User: What surface does this nanobody cover on its target, the CBM20 domain of Arabidopsis thaliana chloroplastic phosphoglucan, water dikinase?

Target: KKDGSGTKVRLNVRLDHQVNFGDHVAMFGSAKEIGSWKKKSPLNWSENGWVCELELDGGQVLEYKFVIVKNDGSLSWESGDNRVLKVPNSGNFSVVCHWDA

Starting binder: EVQLLESGGGEVQPGGSLRLSCAASGFIFEAESESWYRQAPGKQREWVSTIKKDGRTDYAESVKGRFTISRDNAKNTLYLQMSSLRAEDTAVYYCATEFWDITGKKHQIIEYWGQGTLVTVKP

Predicted complex (target, then binder):
């Protein structure tokens, strides 16, 4: 069905990666929904990997990166360039990522 | 941009046949794979069948021999031919299409989903 509040779209993010017990994965990026590069948005561990669902403005260019937040509070960032996704204008989507890939 | 629209669902008697279609538009590159999934009331979505870019096909055990996945590249349309339908095949059927997204230097898979089409096989 069409989005009733303008051009919001639903994006399911999945990172297929294992981390050490007590650590977790978070997402850092440009969208307001993940903190506008000001804070990290935690992902949830599931049987399908690290996941989250976002409602984003369609058509934007989402720039983002994953980070491991270790039990002691230190961070281990993905290497290399930020990831870039042109968010579709409508619909329901999944993006599947692999650490450092 | 990619858009997927399923059609062809409906009511059918046990043993009957239906052909589902998934019309695709808006992509620049060929899909890496195209798949059908289904979700019965109260159950988790389950994979049904996939066709790869190179034409290889694969099927869930529960549908082998009864369902056939195919695509028509000229029409950008994915099909699921369902035969020998059973009550347990009742579900909303979704198509999904996977692409390598190469917008940035890091590549990722983006999966587009249709809105679903209902198939009801009478008891």
């Amino acid at each position: 069905k069409k989005d009733g509040s303008g051009t919001k779209v639903r994006l399911n993010v999945r990172l297929d990666h294992q981390v050490n017990f007590g650590d977790h994965v978070a997402m850092f990026g440009s969208a307001k929904e993940i903190g506008s590069w000001k804070k990290k948005s935690p992902l949830n561990w599931s049987e399908n990997g690290w996941v989250c669902e976002l409602e984003l403005d369609g058509g934007q260019v989402l720039e983002y990166k994953f980070v491991i937040v270790k039990n002691d509070g230190s961070l281990s960032w993905e290497s290399g360039d930020n990831r870039v996704l042109k968010v579709p204008n409508s619909g329901n989507f999944s993006v599947v990522c692999h650490w450092d890939a | 941009e990619v858009q997927l629209l399923e059609s062809g669902g409906g009511e059918v008697q046990p043993g009957g046949s239906l052909r589902l279609s998934c019309a695709a538009s808006g992509f620049i590159f060929e899909a890496e794979s195209e798949s059908w999934y289904r979700q019965a009331p109260g159950k988790q979505r389950e994979w049904v069948s996939t066709i790869k870019k190179d034409g290889r096909t694969d099927y869930a055990e529960s549908v082998k021999g009864r369902f056939t996945i195919s695509r028509d590249n000229a029409k950008n349309t994915l099909y699921l031919q369902m035969s020998s339908l059973r009550a347990e095949d009742t579900a909303v059927y979704y198509c999904a299409t996977e692409f390598w997204d190469i917008t940035g230097k890091k590549h990722q898979i983006i999966e587009y989903w249709g809105q679903g089409t209902l198939v009801t096989v009478k008891p």

Expert: It covers a stretch of beta strands and adjoining loops. Binder Ile109 and Glu111 in CDR3, with framework Trp113, pair backbone to backbone with target Val96, Ser94 and Asn92, while binder Lys106 reaches the loop around target Glu78. Numbering is sequential along each chain and follows no antibody scheme. All structures and binding effects here are computed predictions, not experimental findings.

User: Does A31P+I110V hurt binding? Ala31 in CDR1 has no lasting target contact, and Ile110 rests on target Leu85.

Expert: Yes, it slightly hurts predicted binding, so the starting design remains the current lead. Pro31 makes no steady contact, Val110 lies against target Phe93, and binder Glu1 gains a hydrogen bond to target Ser90. Neither replacement can be blamed from this variant alone.

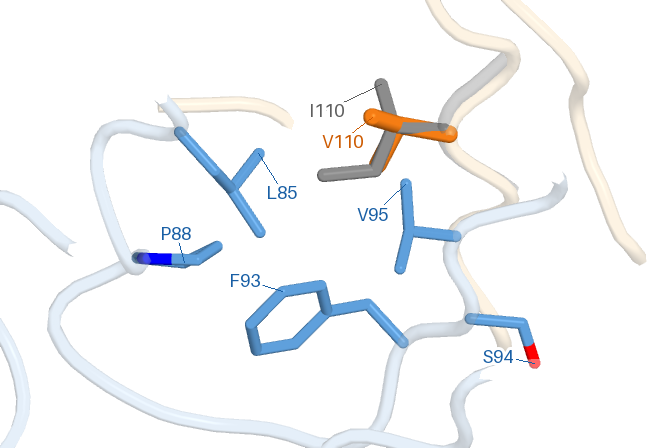
I110V is shown near target Leu85 and Phe93, with the old side chain gray, the new one orange and target residues blue. These views use one predicted model apiece and draw its polar contacts as dashes; the description keeps to bonds found in a majority of the models.

User: Gln108 hydrogen-bonds to target Tyr64 and the Val84 backbone, and lies against Val95. Does Q108I favour binding or disfavour it?

Expert: The prediction disfavours it, and no reliable pose emerges. Isoleucine lacks glutamine's amide, so lost hydrogen bonding is the likely cause.

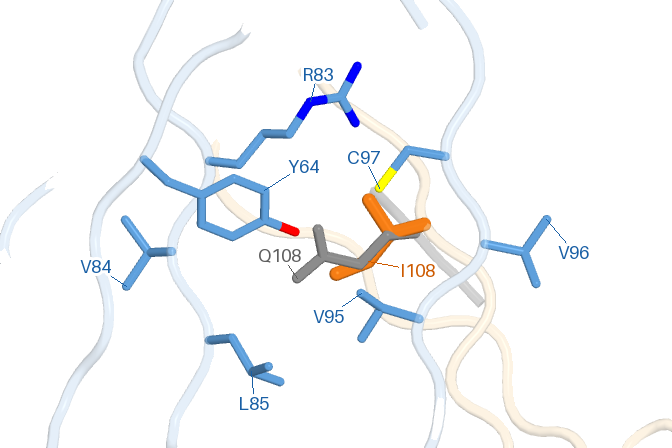
Q108I is shown with target Tyr64, Val84 and Val95.

User: Evaluate I109M against the current lead. Ile109 pairs its backbone with target Val96.

Expert: It is predicted to underperform. The backbone bond survives, although binder Glu1 loses a hydrogen bond to target Asn89. Beta-branched isoleucine may hold a strand shape better than flexible methionine.

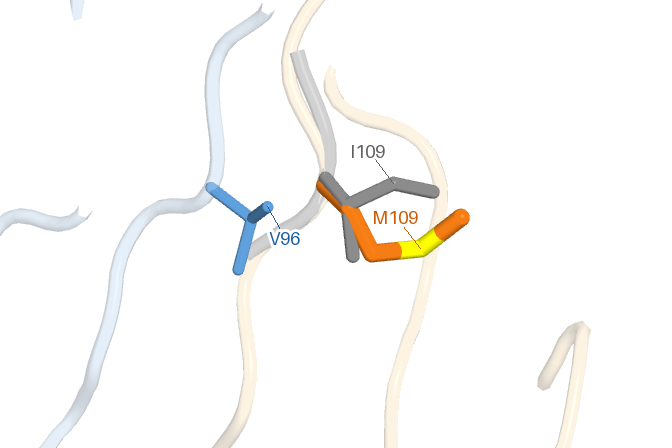
I109M is shown beside target Val96.

User: Does I110V alone, shortening the side chain that meets target Leu85, make a weaker binder?

Expert: Yes, a far weaker one in the prediction, with no dependable pose. Lost packing may contribute, but the contacts do not explain why the same replacement costs so much less alongside A31P.

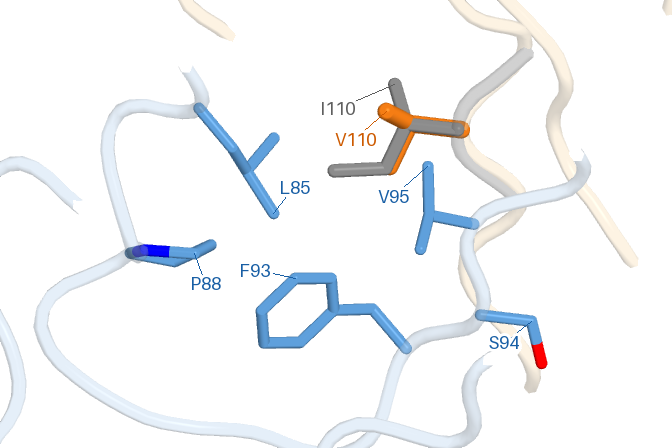
I110V is shown with target Leu85, Phe93 and Val95.

User: Does K53R+T103A+H107P give better affinity? Lys53 in CDR2 has no stable contact, Thr103 grazes target Val84, and His107 grazes target Arg83 and Ala101.

Expert: No, predicted affinity is much poorer, and the binder cannot be placed with confidence. Proline could distort the CDR3 backbone, but its effect cannot be separated from the other replacements.

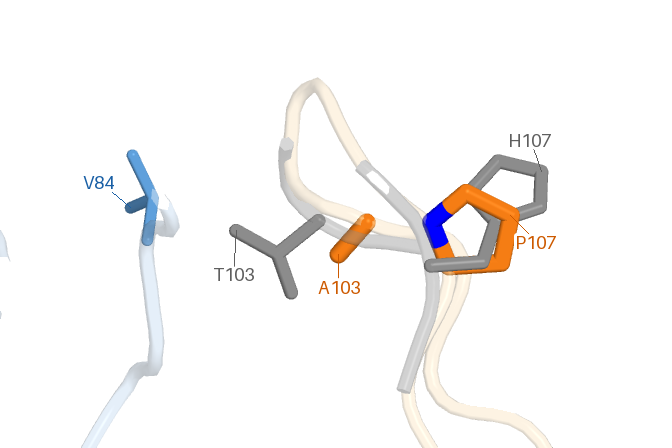
H107P and T103A are shown with target Val84.

User: Lys106 forms a salt bridge with target Glu78, bonds to the Ser79 backbone and lies against Gly80, Asp81, Arg83 and Ala101. Binder Ile110 meets target Leu85, and binder Glu111 pairs with target Ser94, touching it and Val96. Say we introduce K106R+I110V+E111I: gain, loss or no real change?

Expert: A predicted gain, and this variant becomes the current lead. Arg106 keeps the links to target Glu78 and Ser79, adding hydrogen bonds to the Asp81 and Ala101 backbones. Val110 makes only glancing contacts, while Ile111 still pairs with and packs against target Ser94. Isoleucine may suit this strand better than glutamate, though this comparison alone cannot assign credit.

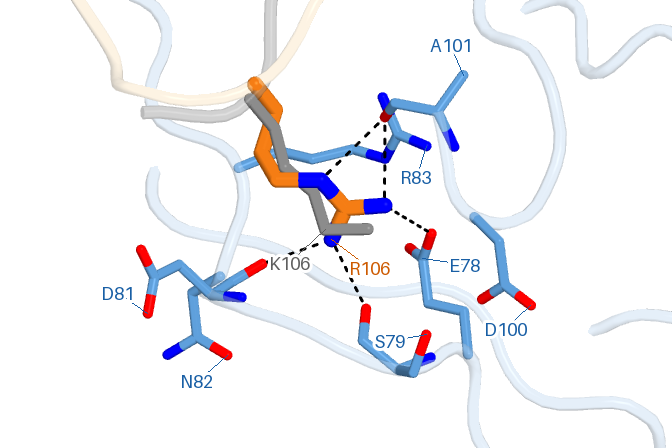
K106R is shown with target Glu78, Ser79, Asp81, Arg83 and Ala101.

User: Gly104 only brushes target Val84. Does G104M hurt binding?

Expert: Yes, predicted binding suffers badly. Met104 packs against target Val84, but binder Glu1 and Tyr112 lose their packing with target Pro88, as does binder Trp113 with target Asn92. A bulky residue in place of glycine may shift how the whole loop sits.

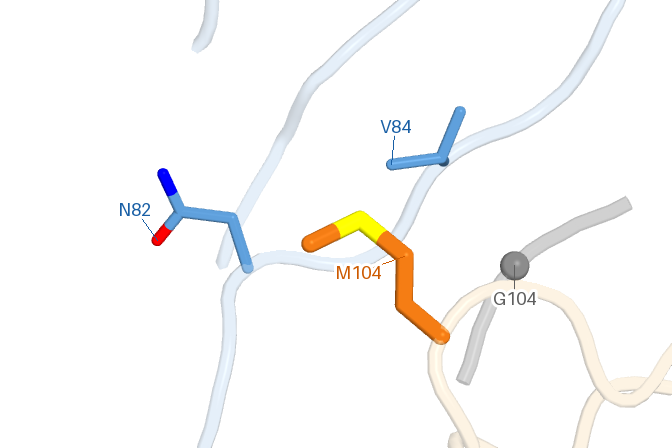
G104M is shown with target Asn82 and Val84.

User: Does E32D+K105G+R106K favour binding or disfavour it? Glu32 in CDR1 has no steady contact, Lys105 now just grazes target Asp81, and Arg106 holds target Glu78 and nearby backbone.

Expert: Neither, the prediction suggests, so the lead stays. Asp32 remains without a partner, Gly105 brushes target Ala101, and Lys106 bridges target Glu78 and Asp100. Binder Gln44 gains contacts with target Glu47 and Asn48, while binder Glu1 trades target Pro88 and Asn89 for Ser90. The gains and losses may cancel.

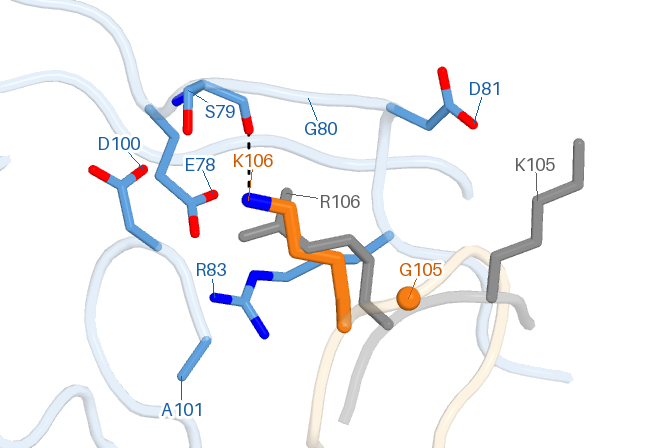
R106K and K105G are shown with target Glu78, Asp81, Asp100 and Ala101.

User: Evaluate V110Q+I111L+Y112E. Val110 lightly touches target Leu85 and Phe93 through Val95, Ile111 pairs with target Ser94, and Tyr112 rests on target Pro88.

Expert: It is expected to fall far below the current lead, and it yields no trustworthy pose. Polar glutamine and charged glutamate plausibly suit this hydrophobic patch poorly, though the leucine could also contribute.

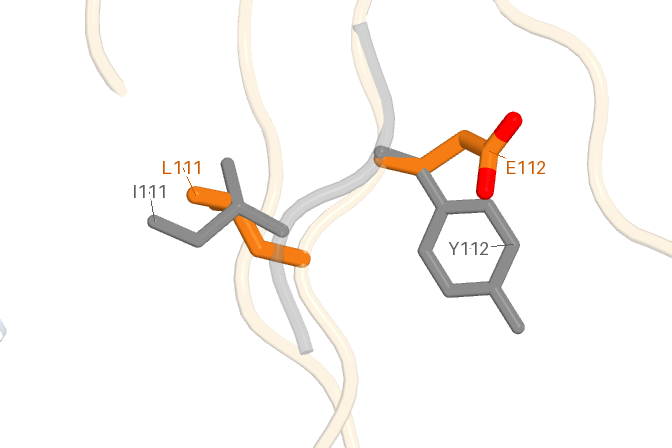
I111L and Y112E are shown with the old binder laid onto the new pose and no target residue close enough to draw.

User: I wonder whether T103L+Y112Q makes a weaker binder. Thr103 skims target Val84 and Lys86, and Tyr112 contacts target Pro88.

Expert: Yes, it is predicted to be weaker. Leu103 only skims target Lys86, Gln112 lies against target Phe93, and binder Glu1 loses its hydrogen bonds to target Asn89. Glutamine may cover the nonpolar surface less well, but its effect is not isolated.

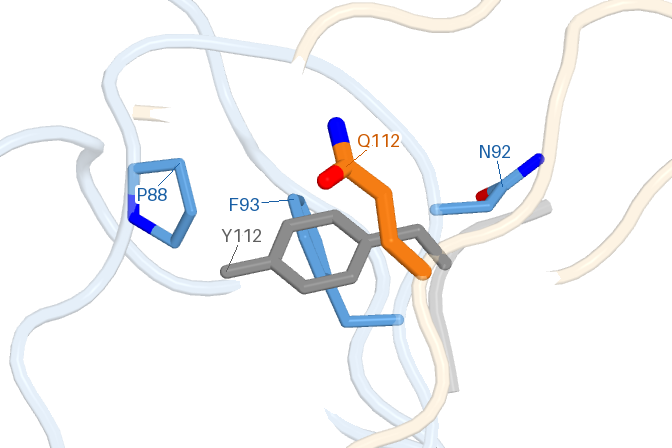
Y112Q is shown with target Pro88, Asn92 and Phe93.

User: Does R106K alone give better affinity? Arg106 bridges target Glu78 and bonds to the Ser79, Asp81 and Ala101 backbones.

Expert: Yes, slightly better predicted affinity, making this the current lead. Lys106 keeps the salt bridge, bonds to the backbones of target Ser79 and Asp100, and adds packing with Gly80 and Ala101, perhaps fitting a little more snugly. Only I110V+E111I now separates the lead from the start. Since I110V alone fares badly, the earlier gain points to E111I.

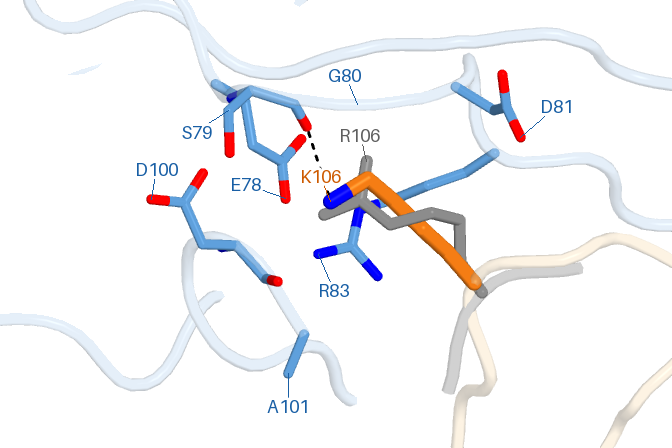
R106K is shown with target Glu78, Ser79, Gly80 and Asp100.

User: Say we introduce G104N+K105N+K106R. Gly104 brushes target Val84, Lys105 leans on target Asp81, and Lys106 bridges target Glu78. Gain, loss or no real change?

Expert: No real change is predicted. Asn104 bonds to the backbone of target Asn82 and packs against Val84, Asn105 hardly reaches target Asp81, and Arg106 resumes its earlier contacts. Binder His107 also engages target Arg83 and Ala101. The contacts do not explain why these additions bring no benefit.

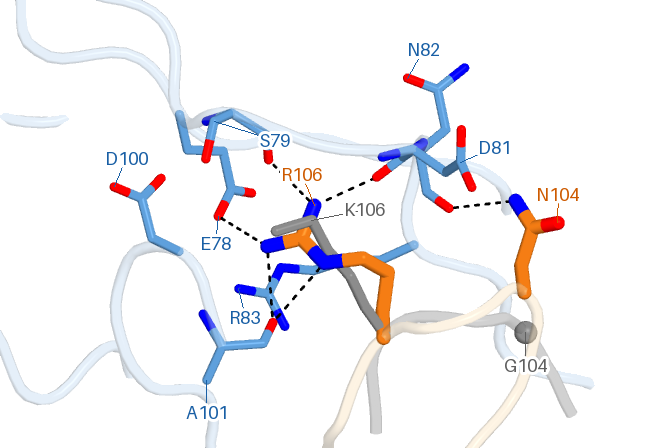
K106R and G104N are shown with target Glu78, Asp81, Asn82 and Arg83.

User: Does T103A+G104N hurt binding? Both old residues lightly touch target Val84.

Expert: Yes, it severely hurts predicted binding. Ala103 still grazes target Val84 and Asn104 bonds to the backbone of target Asn82, while binder Lys106 swaps target Glu78 for Asp100 and loses its packing with Ala101. The loop may rearrange unfavourably, but Asn104 is tolerated in the previous variant, so context seems to matter.

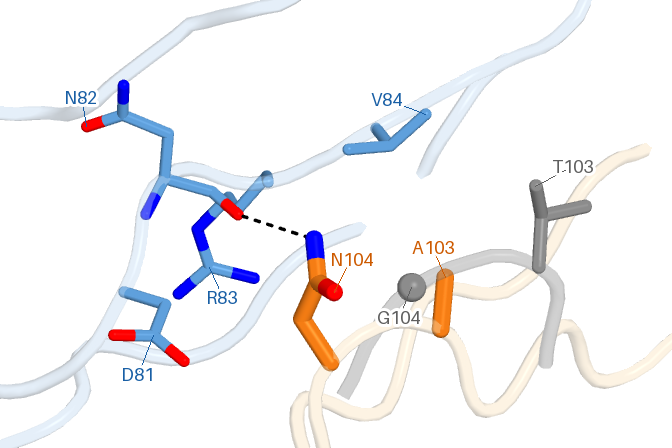
G104N and T103A are shown with target Asn82 and Val84.

User: Does D101L+K105H+H107F favour binding or disfavour it? Binder Asp101 skims target Val84 and Leu85, Lys105 leans on target Asp81, and His107 grazes target Arg83 and Ala101.

Expert: Neither, as modelled. Leu101 and His105 make only faint contacts, while Phe107 bonds through its backbone to target Arg83 and Ala101. Binder Thr103 gains a bond to the backbone of target Val84, and binder Lys106 gains one to that of target Asp81 but loses the Glu78 salt bridge. The new bonds may offset that loss.

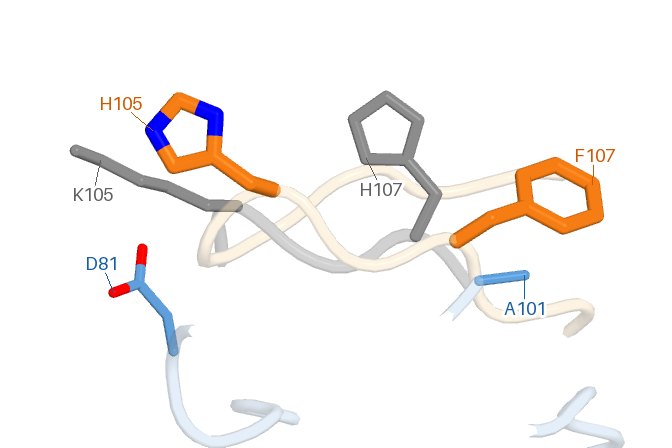
H107F and K105H are shown with target Asp81 and Ala101.

User: Evaluate I28T+G104N. Ile28 in CDR1 has no lasting contact, and Gly104 brushes target Val84.

Expert: It is predicted to underperform the current lead. Thr28 finds no steady partner, while Asn104 packs against target Val84 and bonds to its backbone. Binder Glu1 and Gln44 gain hydrogen bonds, but Lys106 loses target Glu78 and Ala101, and Trp113 loses packing with target Asn92. Replacing glycine may again disturb the loop, though I28T cannot be excluded.

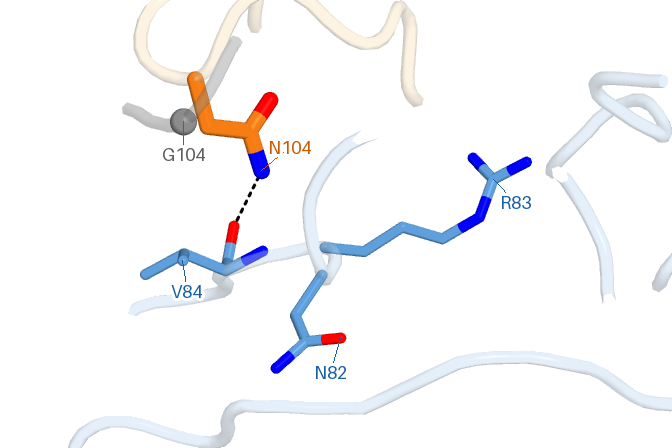
G104N is shown with target Asn82, Arg83 and Val84.

User: Might K106H+Y112I make a weaker binder? Lys106 bridges target Glu78 but sits near positively charged Arg83, and Tyr112 rests on target Pro88 and Phe93.

Expert: No, it is predicted to be slightly stronger, and it becomes the current lead. His106 gives up the salt bridge, bonds to the backbones of target Asp81 and Ala101, and packs against Arg83 and Ala101. Ile112 lies against target Phe93. A mostly neutral histidine may ease repulsion from target Arg83 while isoleucine preserves nonpolar packing, but their separate effects are unknown.

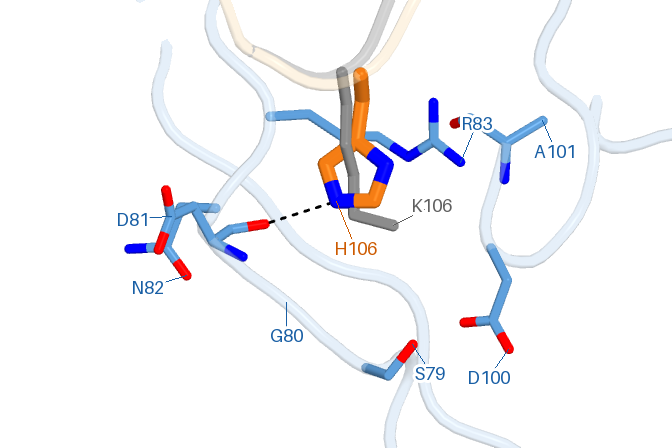
K106H is shown with target Asp81, Arg83 and Ala101.

User: Which design is best overall?

Expert: The one carrying K106H+I110V+E111I+Y112I. It is predicted to bind far better than the start, with moderate confidence in the modelled interface.

Final binder: EVQLLESGGGEVQPGGSLRLSCAASGFIFEAESESWYRQAPGKQREWVSTIKKDGRTDYAESVKGRFTISRDNAKNTLYLQMSSLRAEDTAVYYCATEFWDITGKHHQIVIIWGQGTLVTVKP

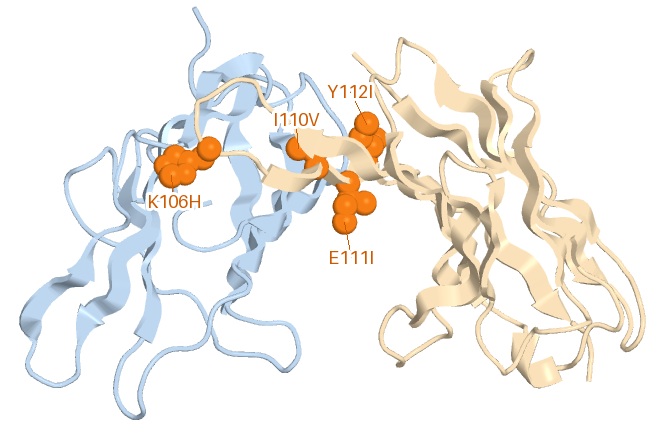
The final complex is shown with the target pale blue, the binder pale orange and side chains that differ from the start as orange spheres.

User: What does this target want from a binder?

Expert: The predictions favour a strand that pairs binder positions 109, 111 and 113 with target Val96, Ser94 and Asn92. Isoleucine is preferred at 109 and 111, and Trp113, never replaced, packs against target Asn92 and Phe93. They also favour glutamine at 108 for bonding to target Tyr64 and Val84, and apparently a hydrophobic residue at 112. Position 106 accepts lysine, arginine or histidine, each bonding to target backbone, and its salt bridge appears dispensable.

Glycine is the safest choice at binder position 104, and valine at 110 is costly without accompanying replacements. The predictions argue against methionine at 104 or 109 and isoleucine at 108. Less certainly, because these appear only in combinations, they discourage alanine or leucine at 103, proline at 107, glutamine at 110, and glutamine or glutamate at 112.